The target was a Zn-ribbon domain-containing OB-fold protein from Halomicroarcula marina.

Target sequence: MSPDQDQRRGHDAFLDAVDADDAFYVECSNGHGSLPPRRACPHCGDQQLAERSLPETGRVQAHTVVHVPTEEFAGRAPYVTAIADFGPVTLTGLVVDSRAEDVENGMTVAVDTDETPEGDTSALVFVPR

Starting minibinder: RRRERYRRAYLAYLAAAKSEEWRARRLRDADGNILYVMYNFLIRLYYVFVVDPDTGEVLAMGAAPRRRFGELLAWALREAR

All structures and binding effects were computed rather than measured, and may be mistaken.

## Trial 1: E21Q and M61F

In the starting binder, loop residue E21 lay against target L91 and hydrogen-bonded to T92, while strand residue M61 touched target T64. With E21Q and M61F, predicted affinity increased, and the pair entered the working design. Q21 bonded to the target backbone at both T90 and T92, and F61 met target V66. An amide can donate hydrogen bonds as well as accept them, which may suit this exposed backbone, although neither replacement was tested alone.

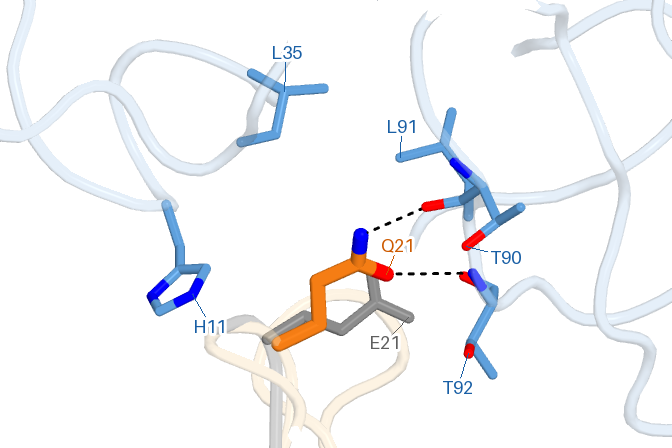
E21Q beside target T90, L91 and T92, with the old side chain gray, the new one orange and target residues blue. Only one of the repeated predictions is pictured each time, with dashes for its possible hydrogen bonds; the text follows the consensus of the predictions, so the two can differ.

## Trial 2: G62W

G62W placed a large ring at a binder strand position that had only grazed target H67 and P69. Predicted affinity was essentially unchanged, so glycine stayed. W62 reached target P69, but binder E20 and Q21 each lost a hydrogen bond, possibly offsetting the gain.

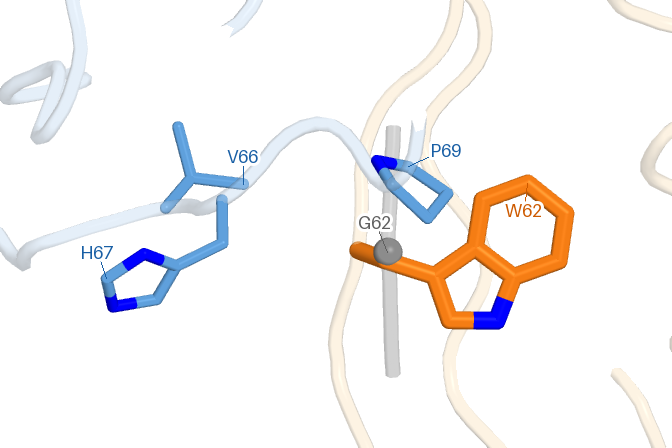
G62W near target V66, H67 and P69.

## Trial 3: Y13N

Y13, in the binder's first helix, had no steady target contact in the working design. The Y13N variant was predicted to bind far better and was carried forward. N13 formed a hydrogen bond with target T64, and binder F61 now touched that threonine too. The short amide probably fitted where the bulky phenol had found no stable partner.

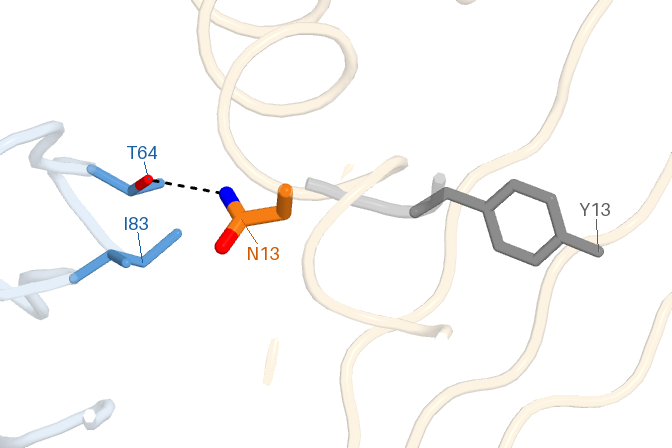
Y13N near target T64 and I83, with the old binder laid onto the new pose.

## Trial 4: Y47H and E71L

Binder strand residue Y47 touched target V66 and hydrogen-bonded to T81. Binder E71, in the second helix, touched target T70 and bonded to the backbone of the target's own E71, despite their like charges. Predicted affinity decreased sharply with Y47H and E71L. H47 still touched target T81 and L71 found target F73, but both hydrogen bonds disappeared, as did that of binder N13. These losses seemingly outweighed any relief of charge repulsion.

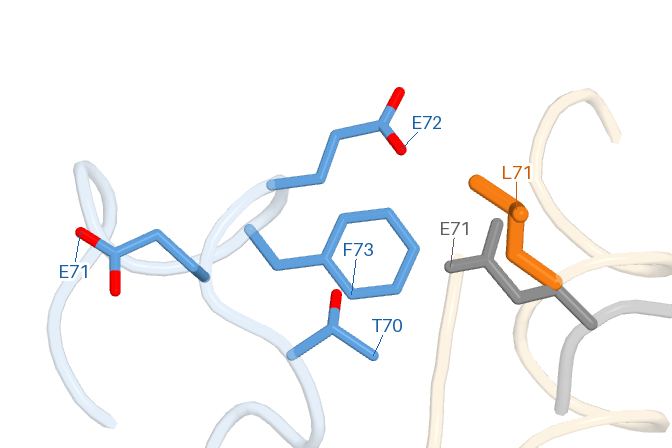
Binder E71L beside target T70, E71, E72 and F73.

## Trial 5: Y47H and R68Q

Y47H was next paired with R68Q, at a binder loop position that touched target T70 and formed a salt bridge with E72. This design was predicted to bind far worse. Q68 hydrogen-bonded to both partners, but H47 scarcely reached target V66 and T81, and binder N13 again lost its bond. Two large declines sharing Y47H suggested that histidine was too short to stand in for tyrosine, though the lost salt bridge may have contributed.

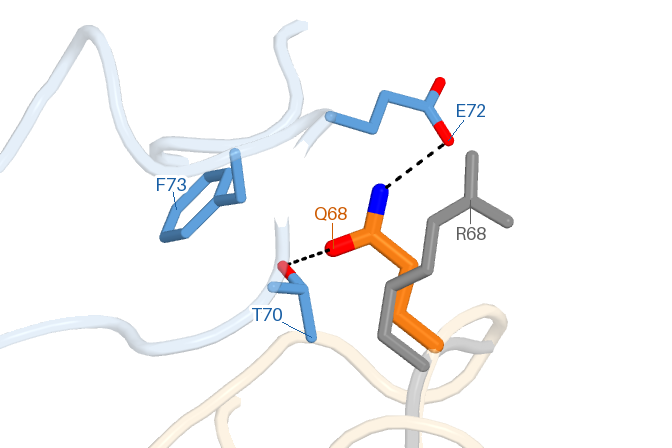
R68Q beside target T70, E72 and F73.

## Trial 6: A12R and F41Y

Binder helix residue A12 sat loosely by target A62, H63, T64 and I83, and loop residue F41 rested on target H11. Together, A12R and F41Y decreased predicted affinity. R12 bonded to the backbone of target H63 and Y41 kept the H11 contact, so the local contacts did not explain the decline.

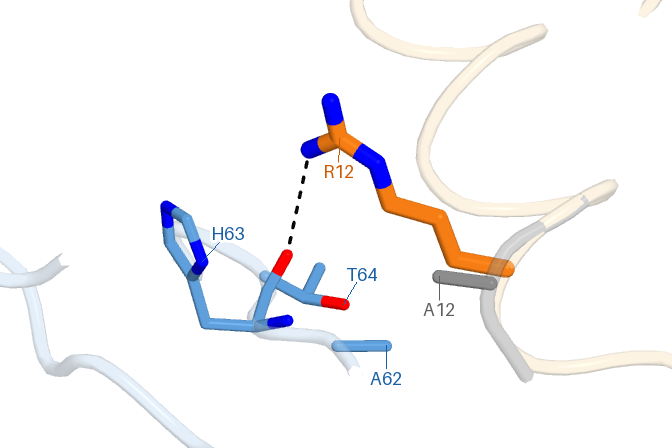
A12R near target A62, H63 and T64.

## Trial 7: N13S and W22H

N13S shortened the binder side chain bonded to target T64, while W22H altered a strand residue that only brushed target T92. A large decrease in predicted affinity followed. S13 lost the hydrogen bond, H22 remained marginal, and the binder shifted its pose. Serine may have lacked the necessary reach, although an effect of W22H could not be excluded.

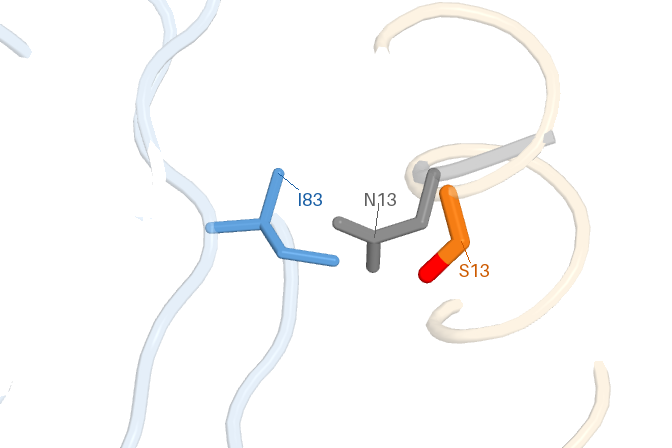
N13S near target I83, with the old binder laid onto the new pose.

## Trial 8: R5H and Q21W

Binder helix residue R5 hydrogen-bonded to target H67, and Q21 engaged target L91 and the backbone of T90 and T92. With R5H and Q21W, the binder was predicted to bind worse. H5 bonded instead to the backbone of target V65, while W21 spread over target H11, F14, L35, P36 and L91. Broader contact perhaps failed to repay the loss of glutamine's hydrogen bonds, but R5H could also have been responsible.

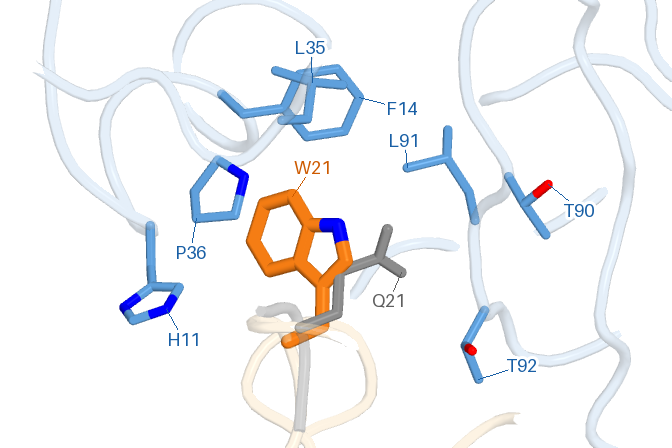
Q21W among target H11, F14, L35, P36 and T90 to T92.

## Trial 9: N13I and Y47M

N13I and Y47M put nonpolar side chains at the binder positions hydrogen-bonded to target T64 and T81. Predicted affinity decreased. I13 hardly met T64, and M47 touched T81 without bonding to it, consistent with these threonines favoring polar partners of suitable length.

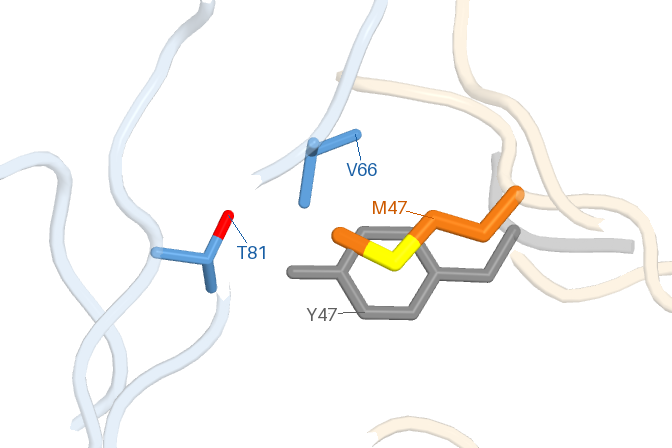
Y47M beside target V66 and T81.

## Trial 10: E20P and F61M

Binder loop residue E20 made a backbone hydrogen bond to target H11, a salt bridge with R38 and a contact with P42. Binder F61 covered target T64 and V66. The combination of E20P and F61M was predicted to bind far worse. P20 retained only the P42 contact, and M61 made little contact at all. Either the lost polar interactions or the missing aromatic ring could have been costly.

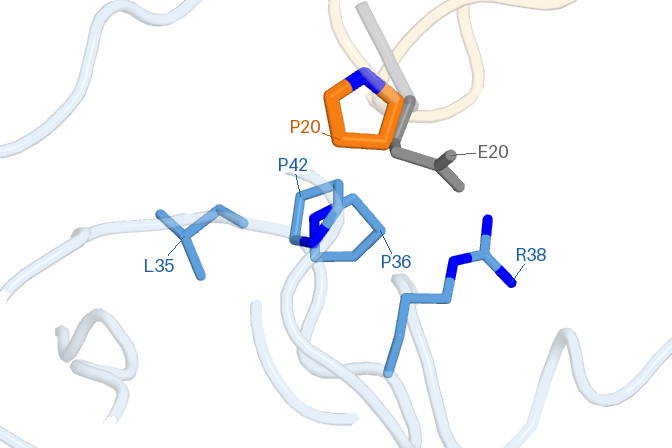
E20P near target L35, P36, R38 and P42.

## Trial 11: A12D and E20P

E20P again removed the salt bridge to target R38, now alongside A12D at the loosely engaged binder helix position. Predicted affinity increased, and both replacements joined the working design. D12 touched target A62, P20 nestled against target P36 and P42, and binder A63 gained a backbone hydrogen bond with target H67. Proline may have stiffened the loop against a nonpolar patch. Its acceptance here pointed to F61M as the likelier liability in trial 10.

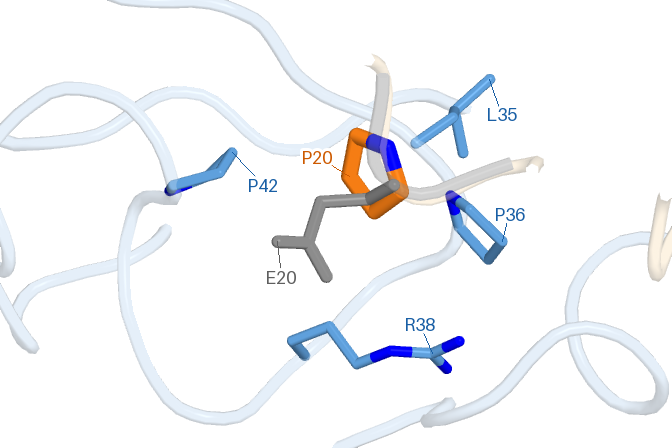
E20P beside target P36, R38 and P42.

## Trial 12: L42F and A63G

Binder loop residue L42 contacted target H11, F14, L15 and L124 and paired with the L124 backbone, while strand residue A63 paired with the backbone of target H67. The design carrying L42F and A63G was predicted to bind better and became the working design. Both backbone bonds survived, and F42 additionally reached target L35, P36 and L91. The larger ring plausibly filled this hydrophobic pocket more completely, though its effect was not separated from that of A63G.

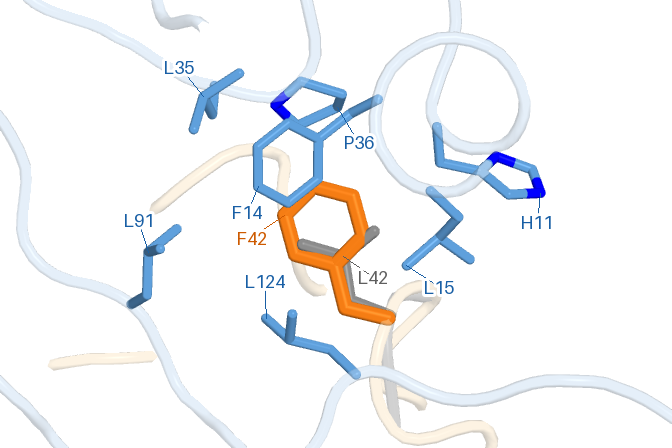
L42F among target H11, F14, L15, L35, P36, L91 and L124.

## Trial 13: R67K

Binder loop residue R67 formed salt bridges with target E72 and D120 and leaned on E118. R67K left predicted affinity about the same and was not adopted. K67 kept only the D120 bridge, suggesting that a positive charge sufficed near this acidic patch.

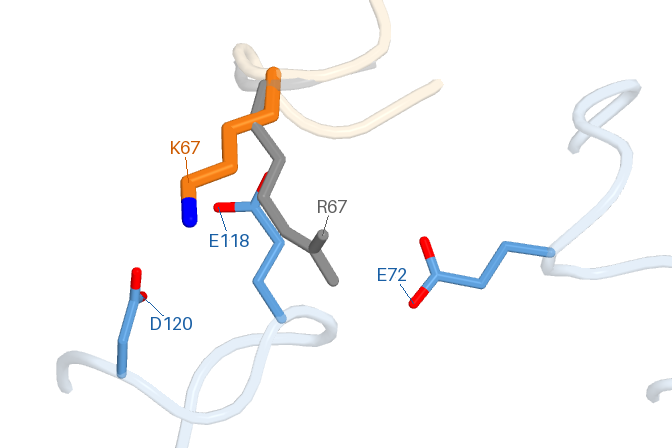
R67K near target E72, E118 and D120.

## Trial 14: F42V and L45F

F42V shrank the binder residue in the hydrophobic pocket, and L45F enlarged a strand residue touching target Y79. The result was predicted to bind worse. V42 held only target L124, whereas F45 contacted target V66, V68, Y79 and P117. Vacating the pocket probably cost more than the new ring supplied, and binder G63 also lost its backbone bond.

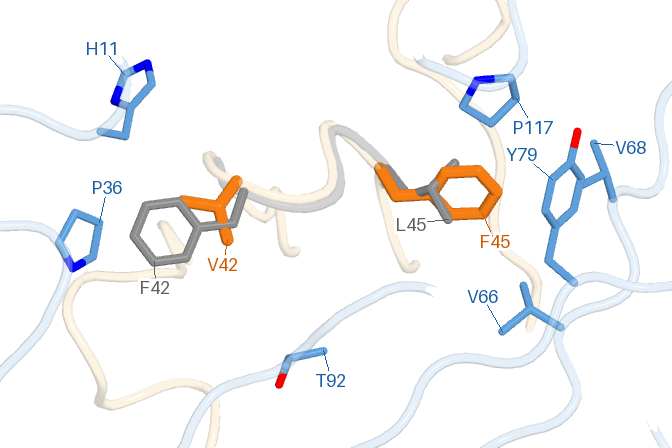
F42V and L45F with target H11, P36, V66, V68, Y79, T92 and P117.

## Trial 15: F42M and G62A

F42M changed the same pocket residue, and G62A added a methyl group where the binder skimmed target V66 and H67. Predicted affinity held roughly steady, leaving the working design as it was. M42 preserved the pocket contacts except those with target L15 and L91, and binder A62 touched target P69. A long, flexible hydrophobic side chain could apparently do much of the ring's work.

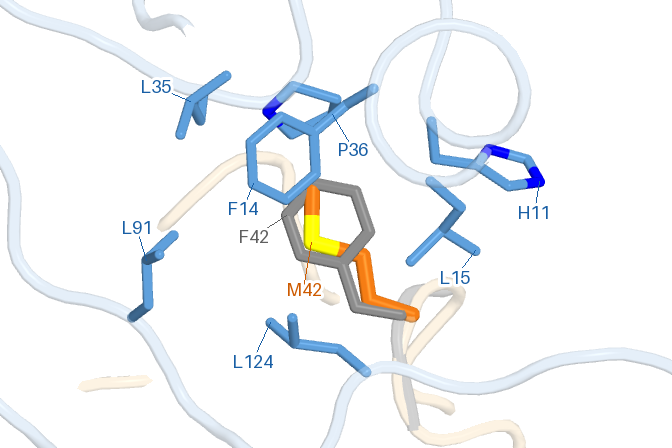
F42M among target H11, F14, L15, L35, P36, L91 and L124.

## Trial 16: P20Y and G63I

Binder P20 rested on target P36 and P42, and G63 paired with the backbone of target H67. Predicted affinity decreased with P20Y and G63I. Y20 added a contact with target R38 and a bond to the backbone of A40. I63 lost the backbone pairing and took up target V66, which binder Y47 and F61 no longer touched, and binder N13 lost its hydrogen bond. The branched side chain may have crowded its neighbors, although P20Y could have shared the cost.

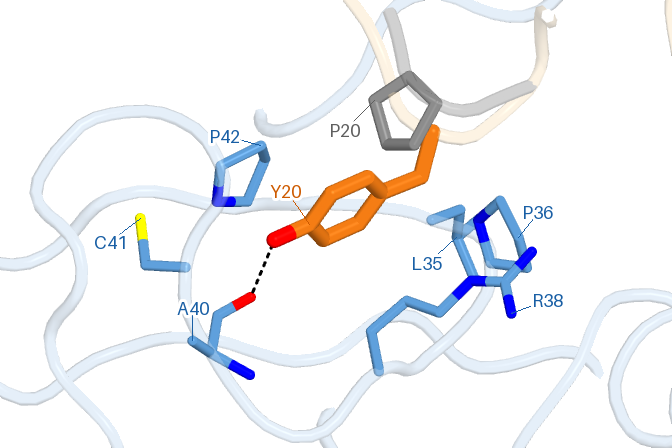
P20Y near target P36, R38, A40 and P42.

## The final design and the target's preferences

The best design was that of trial 12, which carried A12D, Y13N, E20P, E21Q, L42F, M61F and A63G and was predicted to bind far better than the starting binder.

Final sequence: RRRERYRRAYLDNLAAAKSPQWRARRLRDADGNILYVMYNFFIRLYYVFVVDPDTGEVLAFGGAPRRRFGELLAWALREAR

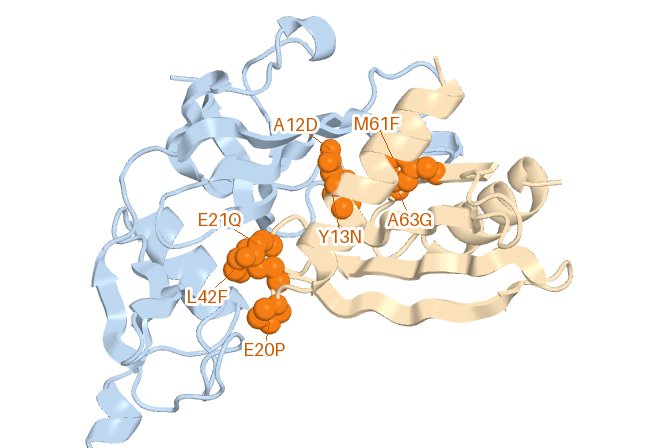
The final complex, with the target pale blue, the binder pale orange and side chains that differ from the start as orange spheres.

The predictions favored polar binder side chains matched to their partners: N13 for target T64, Y47 for target T81, and Q21 for the target backbone at T90 and T92. Of these, only N13 was supported by a replacement made alone. They also favored a large hydrophobic residue at binder position 42, phenylalanine or possibly methionine, and phenylalanine at 61 over target T64 and V66. Proline suited binder position 20, and a small residue at 63 allowed backbone pairing with target H67. Binder R44, R67 and R68 met the acidic target residues D12, D120 and E72, with lysine tolerated at 67.

Although the evidence came from paired replacements, the predictions argued against shortening or removing the hydrogen-bonding groups at binder positions 13 and 47, shrinking 42 to valine, returning 61 to methionine, or adding bulk at 21 or 63.